Engineer: The target is a roadblock/LC7 domain-containing protein from Nitrogeniibacter aestuarii: MDKKLNRILTDIDAMNGVEGSAIVDFRSGMVIYTSPGFDDEATPLAEATSDYWRLYERQSGAFNALGPLKISIMIHEKKRLTMLPCGEGLMCLVQTAKVDDIDWLELQRKVLCLHNTFLNGPSGG

The starting design is a 67-residue minibinder: MELTERIRELIRRLQESGLSSQEALNRAISAASRLLDDDPDYDAVLVNISDGPDGRWYLLAMPIRKR

Co-folded model of the target and the binder:
Amino acid sequence: MDKKLNRILTDIDAMNGVEGSAIVDFRSGMVIYTSPGFDDEATPLAEATSDYWRLYERQSGAFNALGPLKISIMIHEKKRLTMLPCGEGLMCLVQTAKVDDIDWLELQRKVLCLHNTFLNGPSGG
Amino acid sequence: MELTERIRELIRRLQESGLSSQEALNRAISAASRLLDDDPDYDAVLVNISDGPDGRWYLLAMPIRKR
Repeated sequence: MDKKLNRILTDIDAMNGVEGSAIVDFRSGMVIYTSPGFDDEATPLAEATSDYWRLYERQSGAFNALGPLKISIMIHEKKRLTMLPCGEGLMCLVQTAKVDDIDWLELQRKVLCLHNTFLNGPSGG
Repeated sequence: MELTERIRELIRRLQESGLSSQEALNRAISAASRLLDDDPDYDAVLVNISDGPDGRWYLLAMPIRKR
């Protein structure tokens, strides 16, 4: 992982309410990156969310009028799991506590930085 | 009233509200979280925002029932 990507991922993990994050290739379900706070359970979550994301994309006729998916949030009893596109075939998973003061706009802006970094050649540092 | 009906009404009102997508998202998450806490028949609520091809945003929400 290059230094710019690591900085952005560290900044996401430092946001209030964020417990952990991952980058997933949703075509394969493979985890590319897991933050220290996203524990050994990241692989099953990556596989499940990749199945969901691929299903959403396969329903293009039903969802075309809505446009591209910008953010998807699964709200559970104790936690939220947020899925955001961050590159071709890639999504960012962010797990947050169930608190009212999550800055969803800032999260989206930071993930857009990941997206732009992947587009502009992440291996160049 | 069932969670599904409550969520649909919430989404309809937010979609028609004139709010920005960010304001609508924040309200949807907060309200869905509270409604989910009150209904033991559901495991989760999935909330999606999309950018429409016409420059409008669209909000969908789907409650997920326990098996």

Where do they meet?

Analyst: The binder's first strand pairs with the target strand running from K70 to I75. Its second helix lies across target I71, I73, I75, R80 and W104, and its second strand covers target loop residue L66. All structures and effects here are computed, not measured.

Engineer: What happens with I29→R and D51→L in the binder?

Analyst: Predicted binding is greatly reduced. In the parent, the best design so far, helix residue I29 rests against target I73, I75, R80 and W104, while strand residue D51 forms a salt bridge with target K70. The variant cannot be placed reliably. Burying a positive charge beside target R80 is a plausible cause, but the substitutions are not separated.

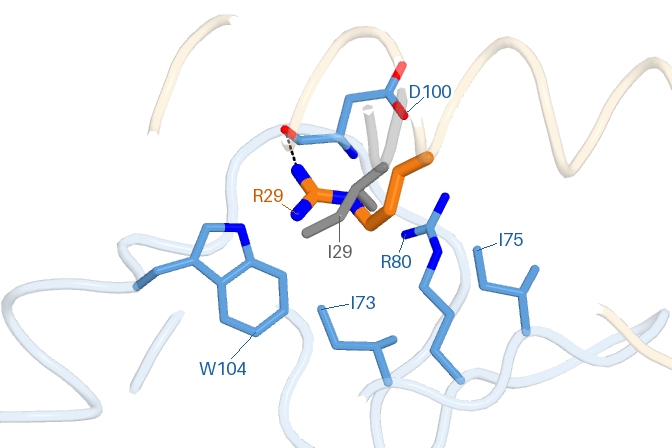
I29→R near target I73, I75, R80 and W104, with the old side chain gray, the new one orange and target residues blue. Dashes in these pictures mark polar contacts in a single prediction; the discussion ignores those that don't recur across predictions.

Engineer: And D43→Y, on the first strand?

Analyst: It is predicted to be tolerated, without gain. The aspartate only grazes target I75, H76 and E77. Tyrosine leans on H76, but that peripheral contact seems to add little.

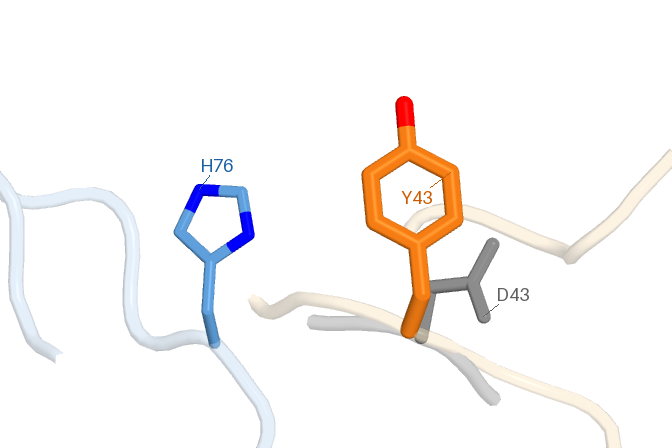
D43→Y beside target H76.

Engineer: What about I29→V?

Analyst: This variant ranks higher and becomes the parent. Valine keeps target I75 and R80 while drawing back from I73 and W104. Elsewhere, binder S50 loses its hydrogen bond to target Y56. Lost contacts do not explain a gain, though a smaller hydrophobic side chain may let the helix settle more comfortably.

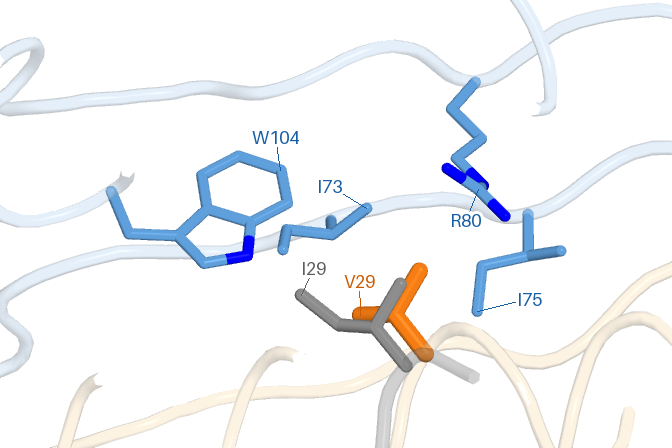
I29→V among target I73, I75, R80 and W104.

Engineer: How does I49→V fare, on the first strand?

Analyst: Predicted binding is essentially unchanged, so the parent stays. Either residue touches target I71 and makes backbone hydrogen bonds with target K70 and I71.

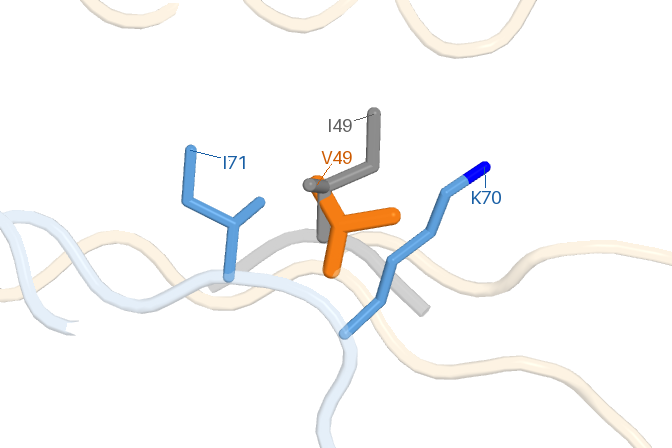
I49→V beside target K70 and I71.

Engineer: And L25→R together with N48→R?

Analyst: The variant is expected to be a far weaker binder. Helix residue L25 normally nestles against target I71, I73 and W104, and strand residue N48 hydrogen-bonds to target Y52 and S72. With both arginines, no dependable arrangement emerges. Charge in the hydrophobic patch may be responsible, though either substitution could contribute.

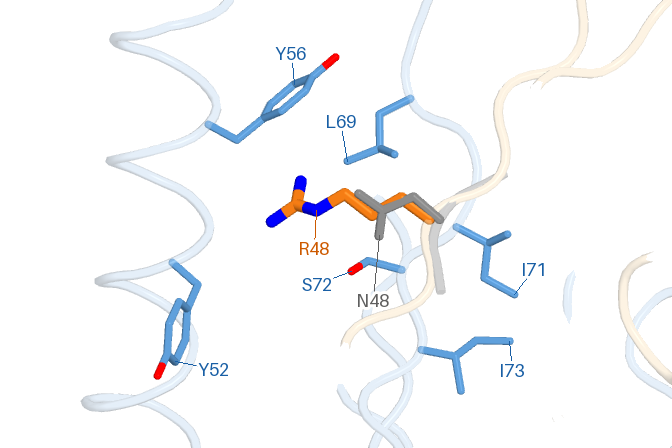
N48→R near target Y52, L69 and S72.

Engineer: What does D37→Y do, on the second helix?

Analyst: It ranks about level with the parent. The salt bridge to target K98 disappears and tyrosine finds no lasting partner, which suggests that this charge pair is dispensable.

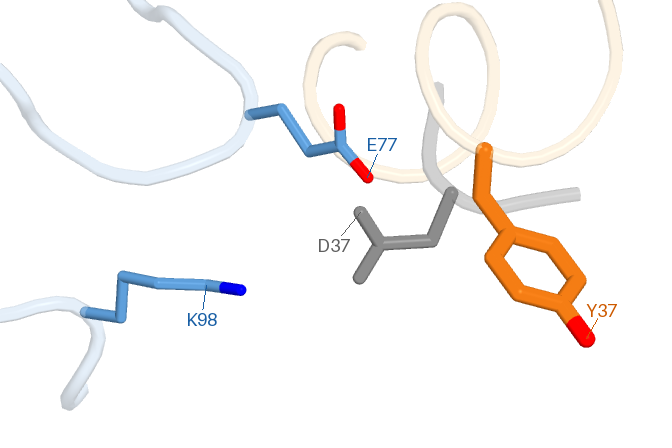
D37→Y near target E77 and K98.

Engineer: And D51→W?

Analyst: Predicted binding stays about the same. Tryptophan gives up the salt bridge to target K70 but still lies against it, keeps the backbone bond to target P68 and adds one to L66. Those contacts may offset the lost charge.

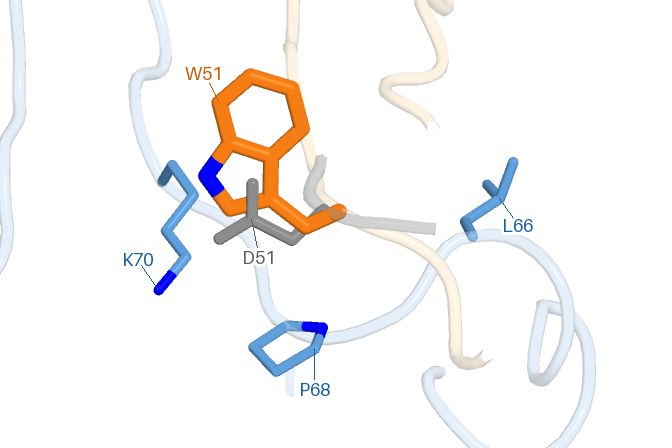
D51→W with target L66, P68 and K70.

Engineer: What comes of Q22→L with S50→I?

Analyst: The pair is predicted to be tolerated, and is not kept. On the helix, L22 trades a hydrogen bond to target D103 for contact with W104. On the strand, I50 reaches target Y56 and G67 as well as L66. The extra hydrophobic contact brings no evident net benefit.

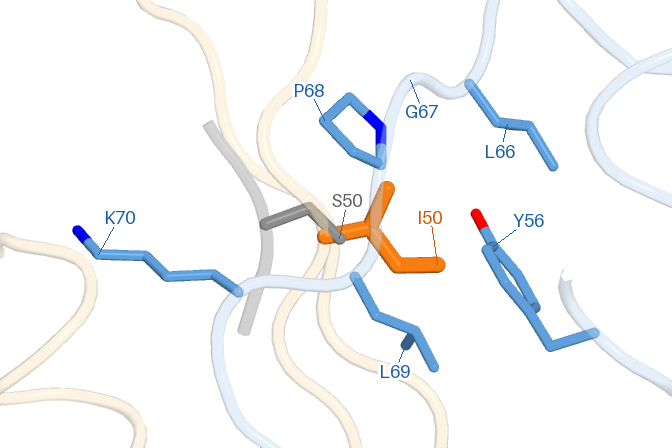
S50→I near target Y56, L66 and G67.

Engineer: And Q22→S with L25→Q?

Analyst: That variant ranks lower. Serine loses the bond to target D103 and scarcely reaches L105. Glutamine at 25 gains a hydrogen bond to target Q108 but leaves I73. Shortened reach at 22, polarity at 25, or both could account for the drop.

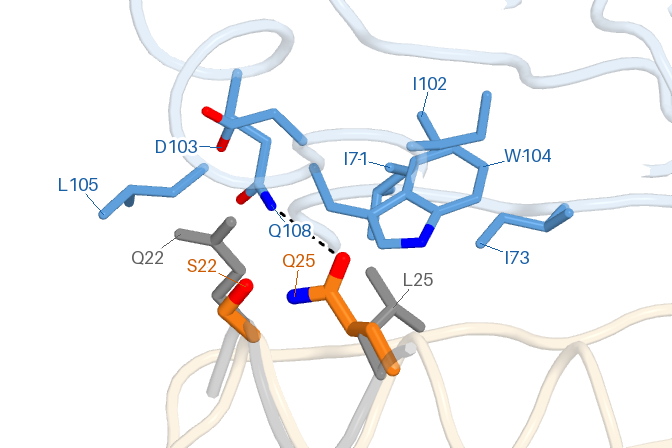
L25→Q and Q22→S with target I71, I73, D103, W104, L105 and Q108.

Engineer: How about S50→D?

Analyst: It is predicted to be damaging. Where serine simply touches target L66, aspartate adds hydrogen bonds to target Y56 and the L69 backbone. However, binder N48 loses its bond to target Y52, and binder D51 its backbone bond to target P68. Fitting a charge against this largely nonpolar loop may cost more than the new bonds return.

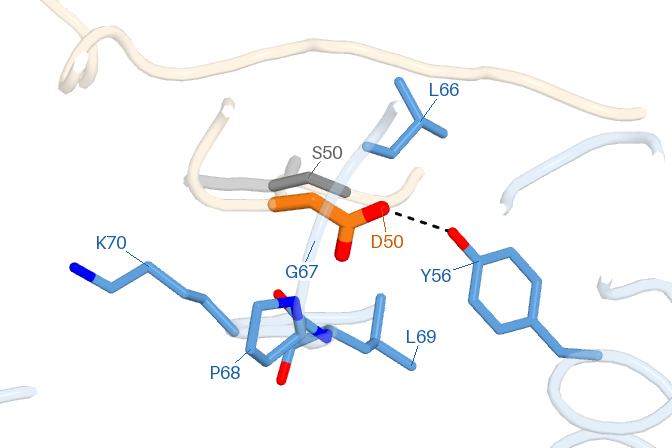
S50→D near target Y56, L66, P68 and L69.

Engineer: What about L36→F, on the second helix?

Analyst: The ranking hardly moves. Contact shifts from target I75 and H76 to H76 and E77, so there seems to be room for a ring but no reward.

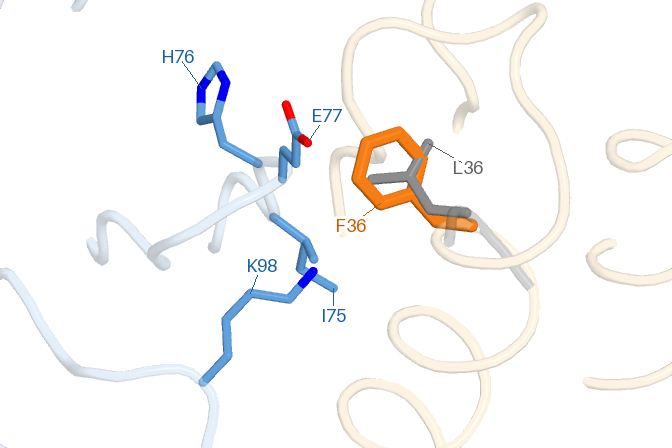
L36→F beside target I75, H76 and E77.

Engineer: And V45→I, on the first strand?

Analyst: Predicted binding is unchanged. Both residues hold target I75 through the backbone, which an extra methyl group apparently leaves undisturbed.

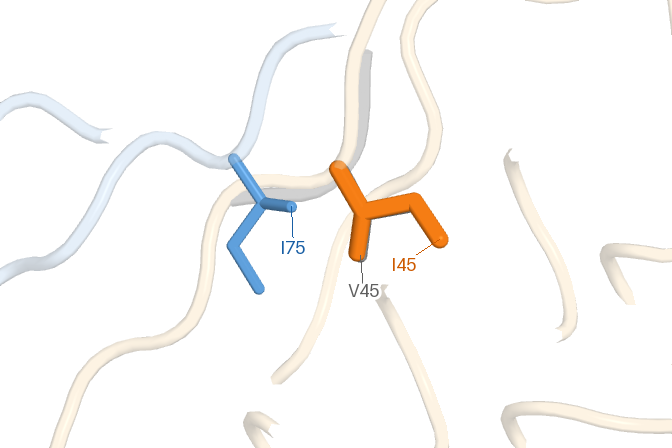
V45→I beside target I75.

Engineer: What does Y58→N do, on the second strand?

Analyst: It is predicted to be neutral. Asparagine touches target L66 as tyrosine does and adds a bond to its backbone, while binder S30 loses one to target D100. The ring appears unnecessary.

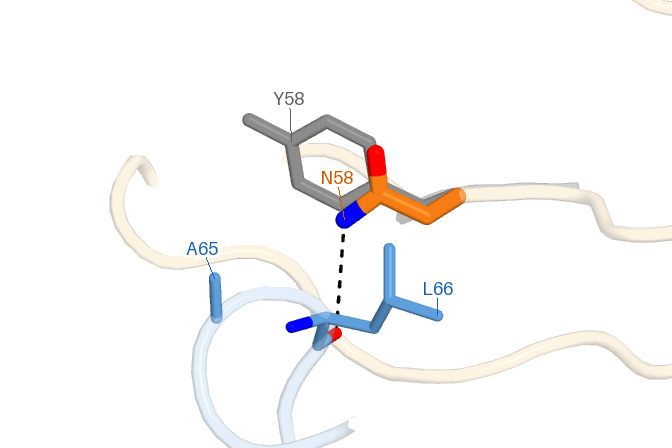
Y58→N near target A65 and L66.

Engineer: And Q22→N with L46→Q?

Analyst: Predicted binding is improved, and both pass into the new parent. N22 keeps the bond to target D103 and adds hydrogen bonds to the backbone of target W104 and L105. On the strand, Q46 leaves target Y52, stays against M74 and bonds to S72, while binder I64 now meets target Y52. Well-placed polar groups may explain the gain, but neither substitution can be credited alone.

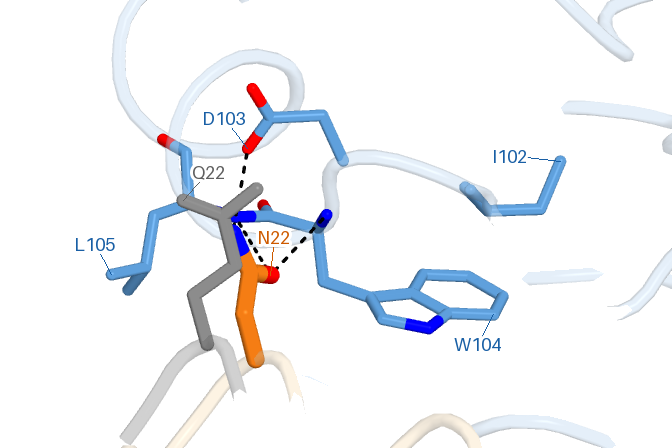
Q22→N with target D103, W104 and L105.

Engineer: How does D37→S with N48→R fare?

Analyst: It ranks alongside the parent and is not kept. Serine removes a negative charge near target E77 but makes no stable contact. R48 loses the hydrogen bond to target S72 and lies along F63, L69 and S72. Since arginine fits here, L25→R looks the likelier cause of the earlier large drop, although the parent differs.

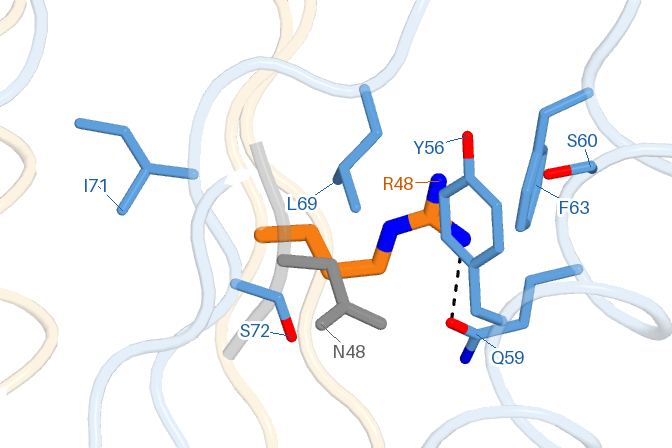
N48→R near target F63, L69 and S72.

Engineer: What about V45→W?

Analyst: This is expected to be a weaker binder. The backbone bond to target I75 survives, while binder S33 loses its bond to target R80. The contacts give no clear cause. Perhaps the strand prefers compact, beta-branched valine or isoleucine to a bulky ring.

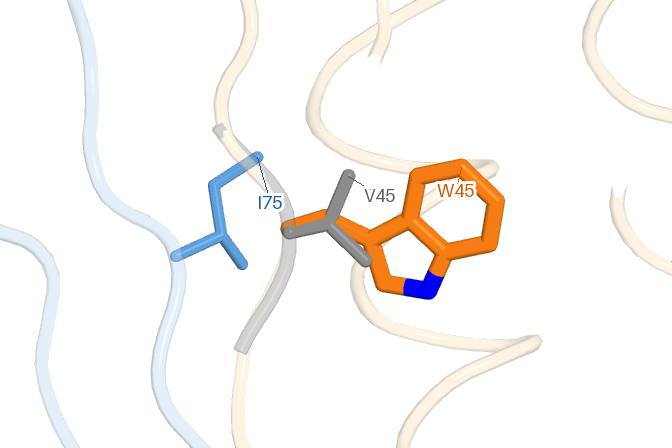
V45→W beside target I75.

Engineer: And I49→V on the current parent?

Analyst: Predicted binding is greatly improved, and the variant becomes the parent. Valine keeps the same backbone bonds to target K70 and I71 and still touches I71, so the contacts do not explain it. Binder S33 again loses target R80, suggesting that bond is not essential. This substitution is neutral before Q22→N and L46→Q, so its value seems to depend on the surrounding sequence.

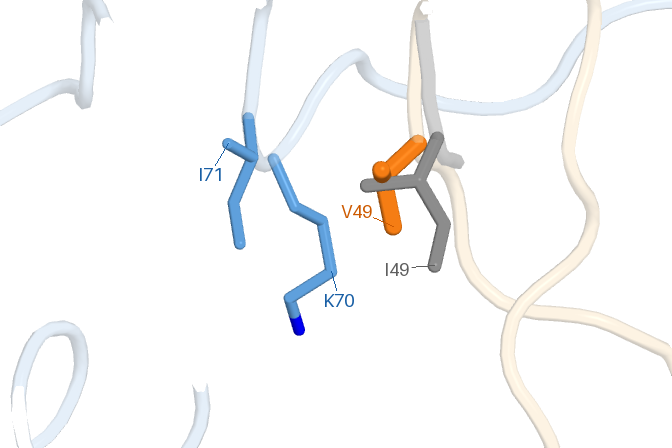
I49→V with target K70 and I71.

Engineer: What happens with Q15→E and A28→L?

Analyst: They are predicted to be tolerated, with no advantage. Position 15 is on the first helix and 28 on the second, and neither engages the target consistently before or after.

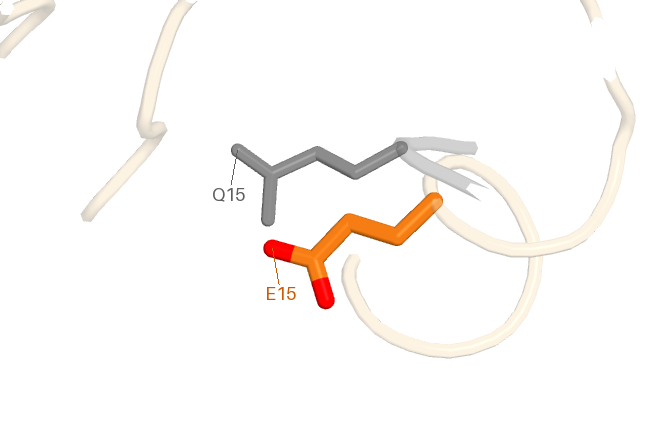
Q15→E, with no target residue close enough to be drawn.

Engineer: Which design ranks highest overall?

Analyst: The one carrying Q22→N, I29→V, L46→Q and I49→V. It ranks far above the start and has a confidently predicted interface: MELTERIRELIRRLQESGLSSNEALNRAVSAASRLLDDDPDYDAVQVNVSDGPDGRWYLLAMPIRKR

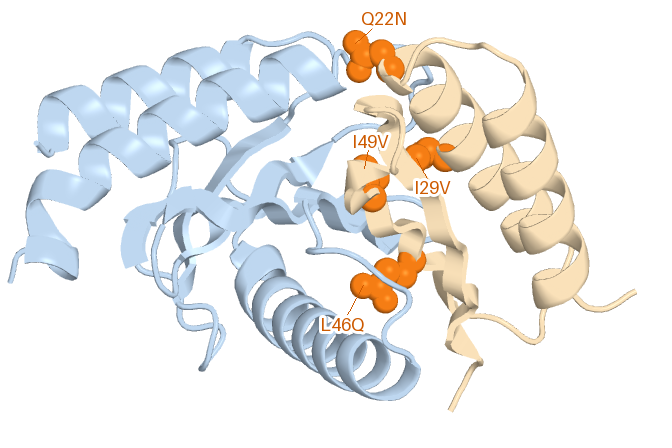
The final complex, with the target pale blue, the binder pale orange and side chains that differ from the start as orange spheres.

Engineer: So what does this target want from a binder?

Analyst: The predictions favor a strand whose positions 45, 47 and 49 pair through the backbone with target I75, I73, I71 and K70. Compact, branched side chains suit it: valine or isoleucine at 45 and, in the final setting, valine at 49. Binder Q46 and N48 offer hydrogen bonds to target S72, though 48 can also take arginine.

On the helix, they favor leucine at 25 and valine at 29 over the target's hydrophobic patch around I73, I75 and W104. Asparagine at 22, favored together with Q46, reaches the target backbone at W104 and L105.

They disfavor tryptophan at 45, aspartate at 50, and the variants placing charged or polar residues at 25 or 29, though each of those carries a second substitution. The salt bridges from binder positions 37 and 51 appear optional, and added aromatic rings at the edges bring no predicted gain.